# Editing a minibinder against a poly-gamma-glutamate synthesis protein

The target is a bacterial poly-gamma-glutamate synthesis protein (capsule biosynthesis protein).

Target sequence: MRQAANTNAEKTTGPDMMRLFLSGDVMTGRGIDQALPYSVAPGLHEQYVKDARIYKQLAAAHSGPIPDHLGYDYIWGDALEVLDREAPDARVINLETAVTTSDDHWTEKRIHYRMHPRNIPLLKEAGIDVCILSNNHVLDWGQKGLAETLKVLKEAGIQTAGAGDHAVSAAAPAVLNTSSGRLLVFGYGVTDSGIPGAWMAGEKKPGINLLHGLGDGQIERVITHINRFRKKGDRVMLSIHWGGNWGYNILLSHRKFAHKLIDAGSVDLIHGHSSHHPKGMEVYKGHLVLYGCGDLVNDYEGIGGYEAFRDELSLLYFPHLDSSGQLAALRLIPMKMHRFRLHNAEEEDVRWLMDRLNRVCKELETSVTRSDDGTLLLRW

Starting binder sequence: MMTPHDRSYAKRFLRYAKKVLKKLKKQGNPSNEKFIKLVKKIIRAIKEDLRENGDDDDDDDDDFF

Predicted complex (target, then binder):
């Protein structure tokens, strides 16, 4: 039995338990888009690869054949059964891809991601409820691209957080009514993740809910903003795109930000992303902080240089929140991307991931154990 | 002129492209001939950029394997 469940099983299984699905980065552009039934124009503005179809060809040469015109279940693969089995009340991802046919690429960036709007059924197939858009890719194809992204997601019944057609809408939470209560989802981006400052939403300017830093003034504004929306009984999560792509170090500013928001009673869970690999997990005063959630879906298959992080391995995160918003359980399902498809991770890979997570979580006073069914469980 | 991050990316992508080229040549599939030529072209472009920005783009040989 899990340590936390054994000590508080009666209290953690009540009818007010809210079960979430969270993931790290979902990138559906370039090679992924070109493998789906509807593809944007393949031209790219990158230094070396000028055609998005090349990314599919490279991945196939590295890993084996990848079919054309993939069914919308293909990429999710084994994750779909996991999602059905875990039966979360809400499903939230970081969508690192503009959903647009816009050609207006952001010329100061070298890498630009877009997915054809007609491929939205990909997100519906996994039952995605909220897409976080406060990342360093949502404006890769300009303000026209952002506007289309917002419109297409809304028309599909998928809420967004962290970007909008002006500052008020970019800062507004997504609100989900679940059988166990309301979930409020706020999205923020930080410039330390490579988001251009020019992407900040303004009173009449579309853009991102962007923080230029995590100083005390910024923290107080975030607290004040969230408190205007939070009602008794709500569970509140803040999803934040922060930090670099590689490395397990957790910045003191990130820990301070998380702790102050929790101390203020403003948020119950922090969902950090931007790293291409999972980072440490903390339970601070009973509240979950995920400092980085890795990549769940991408077309990087086989691109080397960071083998020590094994970015082909990822986690599906299933936190369970009690009626006070405290963490009752965190279930983790290891996945492996192969030939653009998510697979349950193999035994050796699960052991590697557990060993790495336990090393990086030691300073946070958390650890990971494995249940009989192969699910990983956070201990705190 | 290349930044340190651009140089690091170029070196990583060069290594990746070389691995892919080696696999394609080992397979020997004639239907891959156009793609093999494209990968070789990408490799040459990366090597040219590295040479212009620091010379000695490495210890590679006639590395189209």
């Amino acid at each position: 039995m899990r340590q936390a469940a054994n000590t508080n099983a009666e209290k953690t299984t009540g009818p007010d338990m809210m079960r979430l699905f969270l993931s790290g980065d979902v990138m559906t552009g370039r090679g992924i888009d070109q493998a789906l039934p509807y593809s944007v124009a393949p031209g790219l503005h990158e230094q070396y690869v000028k055609d998005a179809r090349i990314y599919k060809q490279l991945a196939a040469a590295h890993s084996g054949p990848i079919p054309d015109h993939l069914g919308y279940d293909y990429i999710w693969g084994d994750a779909l059964e996991v999602l059905d089995r875990e039966a979360p009340d809400a499903r939230v991802i970081n969508l690192e891809t503009a959903v647009t046919t816009s050609d207006d690429h952001w010329t100061e960036k070298r890498i630009h991601y877009r997915m054809h709007p007609r491929n939205i059924p990909l997100l519906k197939e996994a039952g995605i409820d909220v897409c976080i858009l406060s990342n360093n890719h949502v404006l890769d194809w300009g303000q026209k691209g952002l506007a289309e992204t917002l419109k297409v997601l809304k028309e599909a019944g998928i809420q967004t957080a962290g970007a909008g057609d002006h500052a008020v809408s970019a800062a507004a939470p997504a609100v989900l009514n679940t059988s166990s209560g309301r979930l409020l989802v706020f999205g923020y981006g930080v410039t330390d993740s490579g988001i251009p400052g020019a992407w900040m939403a303004g009173e009449k300017k579309p853009g991102i809910n962007l923080l230029h830093g995590l100083g005390d003034g910024q923290i107080e504004r975030v607290i004040t903003h969230i408190n205007r929306f939070r009602k008794k009984g709500d569970r509140v999560m803040l999803s934040i795109h922060w930090g670099g792509n590689w490395g397990y170090n957790i910045l003191l500013s990130h820990r301070k930000f998380a702790h102050k928001l929790i101390d203020a009673g403003s948020v119950d869970l922090i969902h950090g992303h931007s790293s291409h690999h999972p980072k440490g997990m903390e339970v601070y005063k009973g509240h979950l902080v995920l400092y980085g959630c890795g990549d769940l879906v991408n077309d990087y298959e086989g691109i080397g240089g960071y083998e020590a992080f094994r970015d082909e391995l990822s986690l599906l995160y299933f936190p369970h929140l009690d009626s006070s918003g405290q963490l009752a359980a965190l279930r983790l399902i290891p996945m492996k991307m192969h030939r653009f498809r998510l697979h349950n991770a193999e035994e050796e890979d699960v052991r590697w991931l557990m060993d790495r997570l336990n090393r990086v979580c030691k300073e946070l006073e958390t650890s990971v154990t494995r249940s009989d069914d192969g699910t990983l469980l956070l201990r705190w | 002129m290349m930044t340190p991050h651009d140089r690091s990316y170029a070196k990583r992508f060069l290594r990746y492209a070389k691995k892919v080229l080696k696999k394609l040549k080992k397979q020997g599939n004639p239907s891959n001939e156009k793609f093999i030529k494209l990968v070789k072209k990408i490799i040459r472009a990366i090597k040219e950029d590295l040479r212009e920005n620091g010379d000695d783009d490495d210890d590679d040989d006639d590395d189209f394997f």

All structures and binding outcomes here are computed, not measured.

## 1. Phe35→Val and Ile46→Val

Problem: The template, meaning the best design so far, is initially the starting binder. On its second helix, Phe35 rests against target Gln57 and Leu58, and Ile46 against target Tyr48. What verdict would you give changing both to valine?

Solution: Unfavourable; predicted binding drops sharply, and no reliable complex emerges. Valine may be too short to maintain these contacts, though neither edit can be blamed individually.

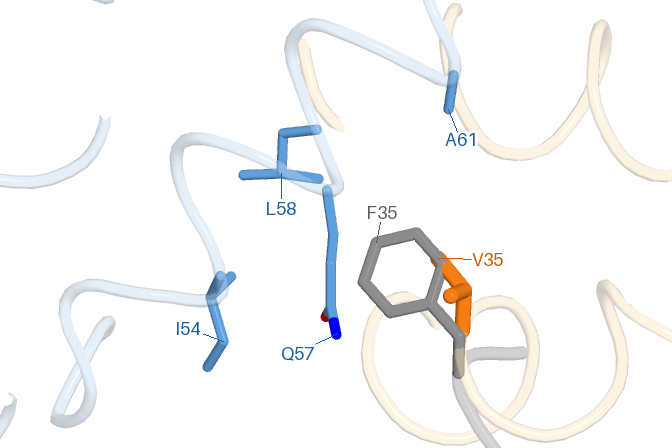
Phe35→Val, with the old side chain gray, the new one orange, and target Ile54, Gln57, Leu58 and Ala61 blue. The close-ups each come from a single predicted structure, whose polar contacts are dashed; the text follows the consensus of the predictions, so the two can differ.

## 2. Lys23→His

Problem: Lys23, on the binder's first helix, hydrogen-bonds to the backbone of target His62. Suppose someone swaps in histidine. Is that an upgrade?

Solution: No, a predicted downgrade. The histidine only grazes target Ala61, probably because it lacks the reach of lysine's long, flexible chain.

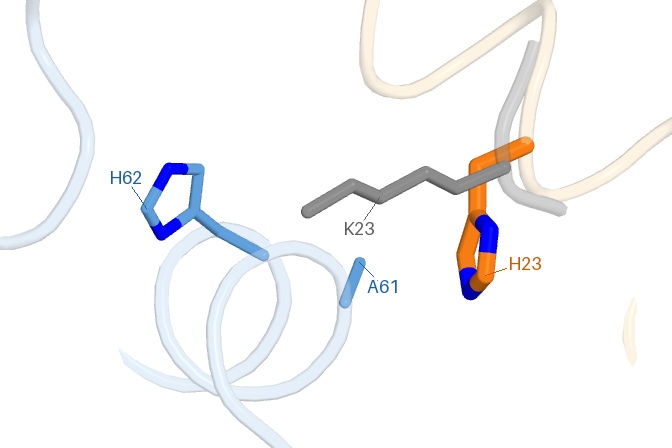
Lys23→His beside target Ala61 and His62.

## 3. Phe35→Gln and Ile46→Ala

Problem: Binder Phe35 meets target Gln57 and Leu58, while Ile46 meets target Tyr48. True or false: with glutamine and alanine in their respective places, the variant is predicted to bind less tightly than the template.

Solution: True, much less tightly in the prediction, with no dependable placement on the target. A polar amide and a lone methyl group are presumably poor substitutes for large hydrophobic side chains, but their effects cannot be separated.

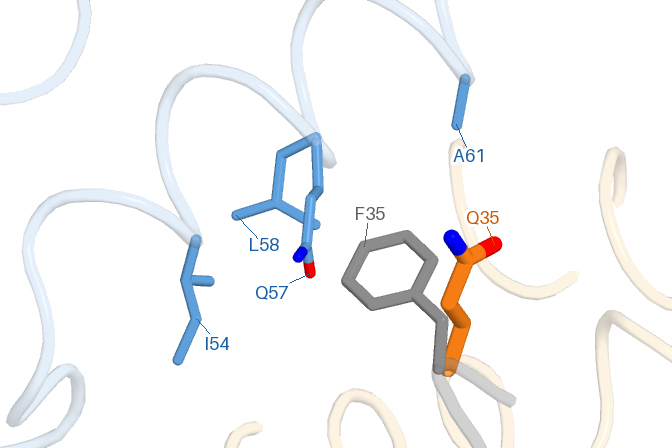
Phe35→Gln near target Ile54, Gln57, Leu58 and Ala61.

## 4. Phe13→Val

Problem: Phe13, on the binder's first helix, lies against target Val49 and Ile303. Imagine a variant differing only by valine here. How would its affinity compare?

Solution: Its predicted affinity is far lower, and its bound position is uncertain. Valine is short and branches next to the backbone, so it may both underfill the site and weaken the helix.

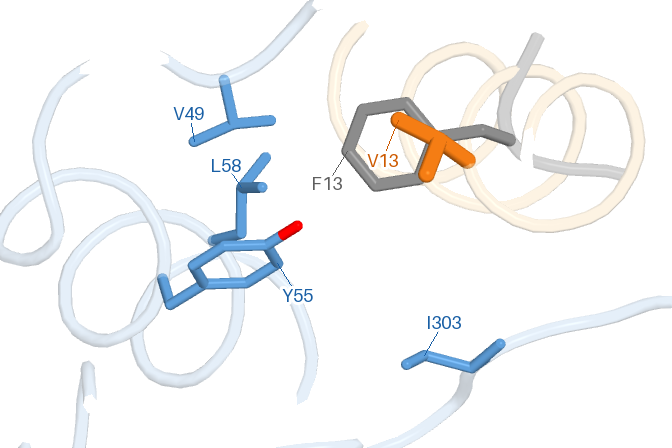
Phe13→Val among target Val49, Tyr55, Leu58 and Ile303.

## 5. Ile46→Leu

Problem: Binder Ile46 leans on Tyr48, in a target loop. Does substituting its isomer leucine leave binding unchanged?

Solution: No, predicted binding goes up, and this variant becomes the template. Leu46 still meets target Tyr48, while contacts appear elsewhere: binder Tyr9 reaches target Ile111, binder Phe13 reaches target Leu58, and binder Tyr16 hydrogen-bonds to the backbone of target Ala59. Moving the branch outward may let the whole binder settle more snugly.

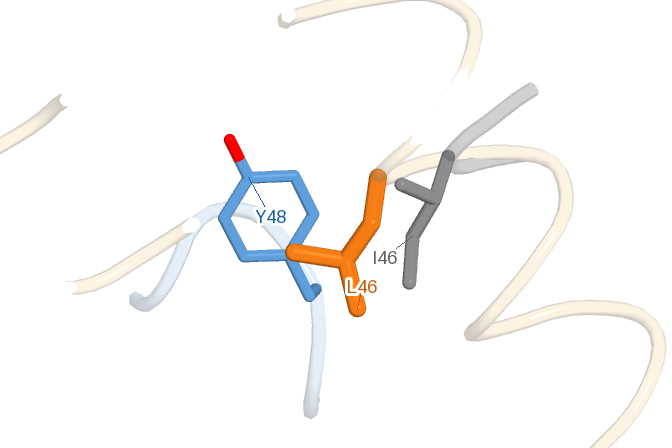
Ile46→Leu beside target Tyr48.

## 6. Arg12→His and Tyr16→Phe

Problem: On the new template's first helix, Arg12 touches target Trp246 and Gly305. Binder Tyr16 touches target Leu58, His62 and Ile303, and hydrogen-bonds to the target backbone at Leu58 and Ala59. What is your verdict on histidine at 12 with phenylalanine at 16?

Solution: Neutral; predicted binding is about flat, so the template stays. His12 meets target Gly304, Gly305 and Tyr306. Phe16 loses the hydrogen bonds but keeps the ring's contacts and adds target Gly302. Binder Lys23 and Leu24 lose their packing against target His62 and Ala61, respectively. Gains and losses may cancel.

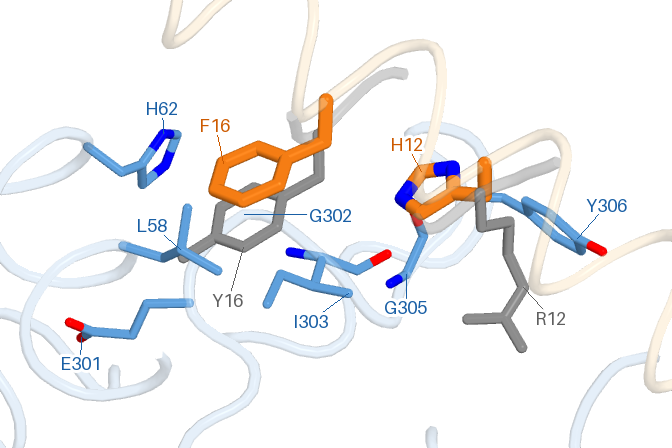
Tyr16→Phe and Arg12→His with target residues including Leu58, His62, Ile303 and Tyr306.

## 7. Asp6→Glu and Phe13→Ile

Problem: Asp6, early in the binder's first helix, forms a salt bridge with target Arg110. Binder Phe13 now contacts target Tyr48, Val49, Tyr55 and Leu58. Would glutamate at 6 and isoleucine at 13 be an upgrade?

Solution: No, a large predicted downgrade. Glu6 merely brushes target Arg110, and Ile13 rests only on target Ile303. The longer acid may misplace its charge, and isoleucine branches next to the backbone as valine does. Either or both could be responsible.

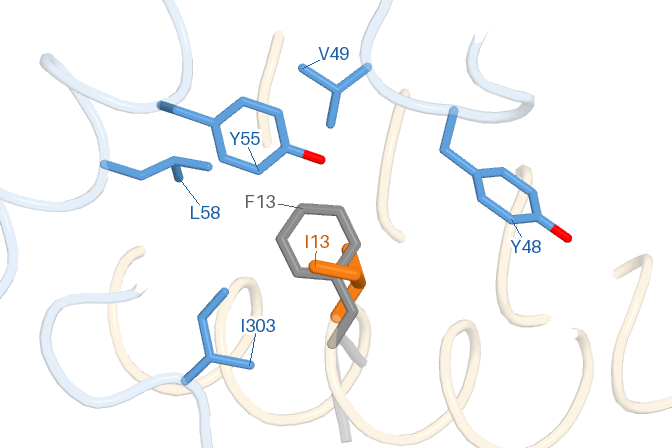
Phe13→Ile among target Tyr48, Val49, Tyr55, Leu58 and Ile303.

## 8. Ser8→Glu

Problem: Ser8, on the binder's first helix, has no consistent contact with the target. True or false: glutamate here weakens predicted binding.

Solution: False; predicted binding is roughly equal, and the edit is not kept. Glu8 hydrogen-bonds to target Tyr306, while binder Ala10 loses contact with target Tyr48. The new bond may gain little because water competes for both partners.

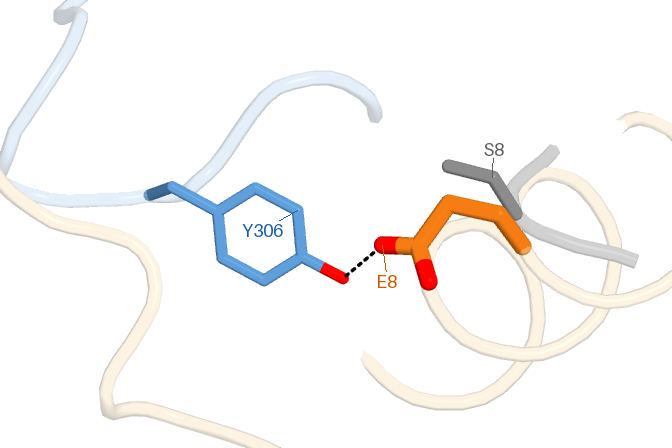
Ser8→Glu beside target Tyr306.

## 9. Arg12→Phe and Ile42→Phe

Problem: Binder Arg12 lies against target Trp246 and Gly305. Ile42, on the second helix, skims target Tyr48, Val49 and Ile54. Imagine phenylalanine at both positions. How would affinity compare?

Solution: Computed affinity is far below the template's, with no trustworthy bound arrangement. A rigid ring may crowd either site, but this pair cannot tell us which.

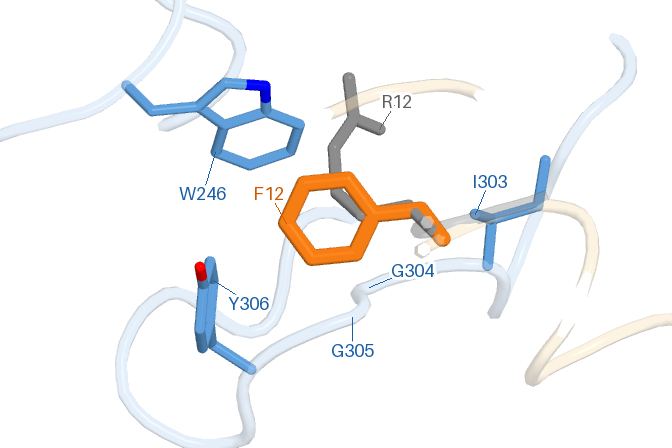
Arg12→Phe laid onto the template's pose, near target Trp246 and Ile303 through Tyr306.

## 10. Lys23→Tyr

Problem: Binder Lys23 lies along target His62 and hydrogen-bonds to its backbone. Does tyrosine here leave binding unchanged?

Solution: No, predicted binding falls steeply, and the binder cannot be placed with confidence. Together with the histidine result, this suggests that a flexible, charged hydrogen-bond donor suits the site better than a ring.

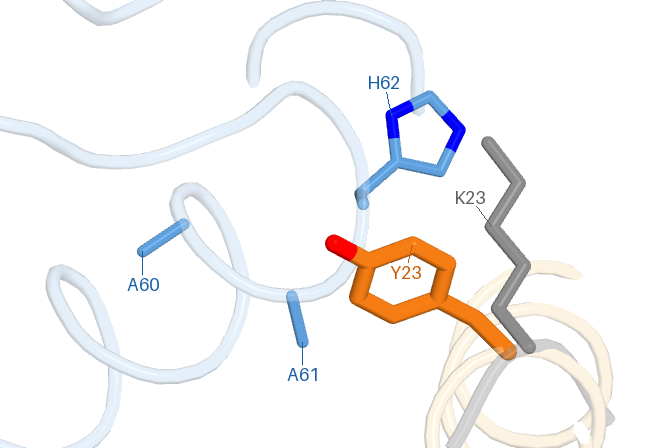
Lys23→Tyr laid onto the template's pose, beside target Ala60, Ala61 and His62.

## 11. Ile42→Phe

Problem: Binder Ile42 makes only glancing contact with target Tyr48, Val49 and Ile54. What verdict would you give phenylalanine here on its own?

Solution: Unfavourable; predicted binding is much weaker, again without a reliable complex. Light contact need not mean spare room: the ring may crowd the target or the binder's own helices. This edit could account for variant 9, leaving the effect of Arg12→Phe unknown.

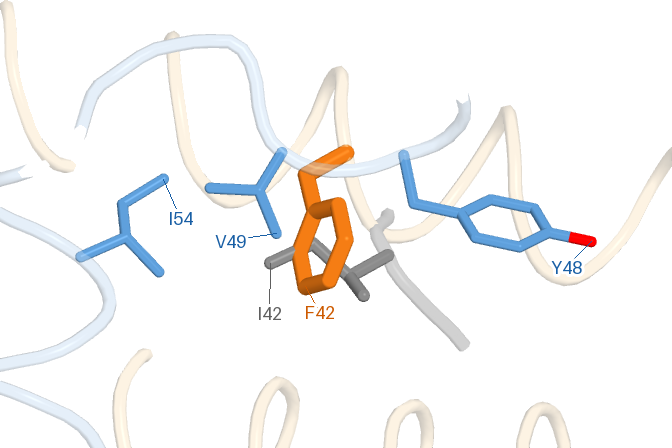
Ile42→Phe near target Tyr48, Val49 and Ile54.

## 12. Met2→Gln and Tyr9→Leu

Problem: Met2, in a binder loop, grazes target Tyr48 and Arg110. Tyr9, on the first helix, hydrogen-bonds to target Tyr55 and rests on target Ile111. Suppose they become glutamine and leucine, respectively. Is that an upgrade?

Solution: No, a major predicted downgrade, leaving the bound position unresolved. Losing tyrosine's ring and hydroxyl seems the likelier cause, although neither edit is tested alone.

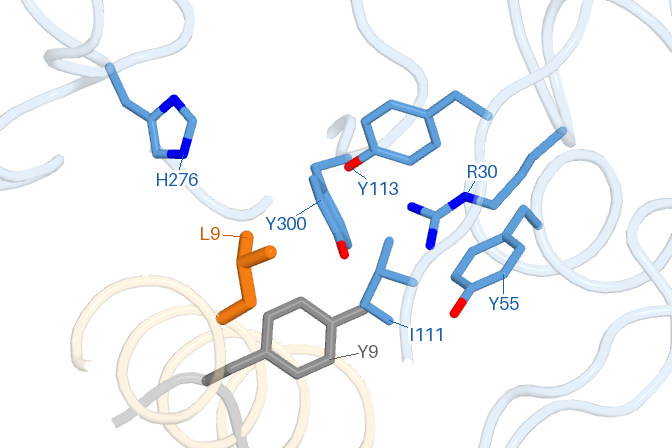
Tyr9→Leu with target residues including Arg30, Tyr55, Ile111 and Tyr300.

## 13. Arg12→His and Phe13→Leu

Problem: Binder Arg12 contacts target Trp246 and Gly305, and Phe13 contacts target Tyr48, Val49, Tyr55 and Leu58. True or false: with histidine at 12 and leucine at 13, predicted binding is weaker than the template's.

Solution: False; the variant is predicted to bind more tightly and becomes the template. His12 sits against target Trp246 and Tyr306, and Leu13 only against target Tyr48. Histidine may suit its aromatic neighbours, and leucine fits helices better than valine or isoleucine. Still, the contacts alone do not explain the gain, and neither edit can take sole credit.

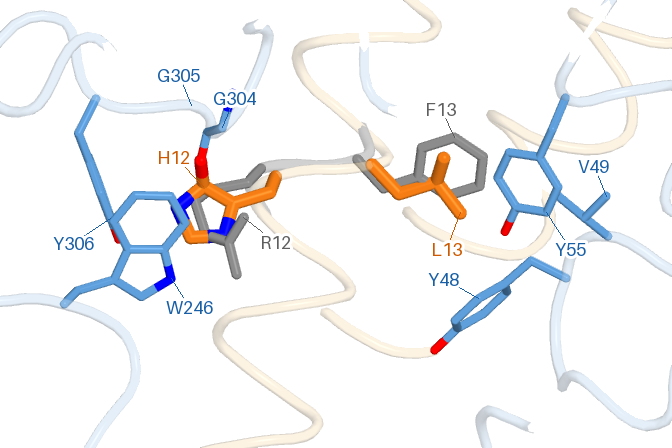
Arg12→His and Phe13→Leu with target residues including Tyr48, Val49, Trp246 and Tyr306.

## What this target wants

Variant 13 is the best overall. It carries Arg12→His, Phe13→Leu and Ile46→Leu, and is predicted to bind far better than the starting binder, through a confidently modelled interface.

Final binder sequence: MMTPHDRSYAKHLLRYAKKVLKKLKKQGNPSNEKFIKLVKKIIRALKEDLRENGDDDDDDDDDFF

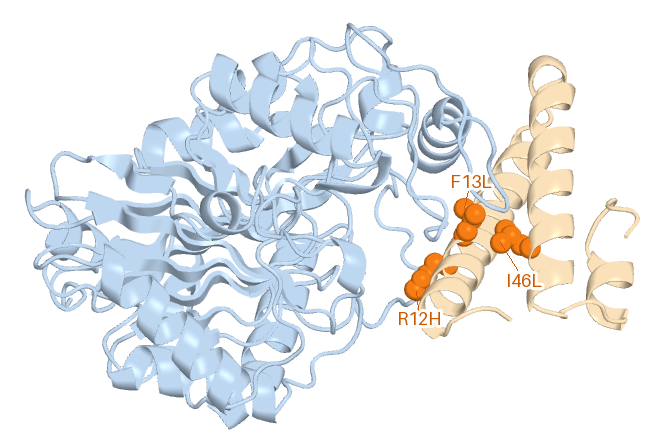
The final complex, with the target pale blue, the binder pale orange and the side chains that differ from the start as orange spheres.

Along the binder's first helix, the predictions favour keeping well-placed polar groups: Asp6 for target Arg110, Tyr9 for target Arg30 and Tyr55, and Lys23 for the backbone of target His62. They also favour His12 paired with Leu13, and are consistent with an aromatic ring at 16 against target Leu58, His62 and Ile303.

On the second helix, they favour hydrophobic side chains of the right shape: Phe35 against target Gln57 and Leu58, isoleucine at 42, and Leu46 against target Tyr48. Binder Ala10, Leu13, Ala45 and Asp49 also gather around that tyrosine.

The predictions argue against histidine or tyrosine at 23, phenylalanine at 42, valine and possibly isoleucine at 13, and shrinking 35 and 46 together.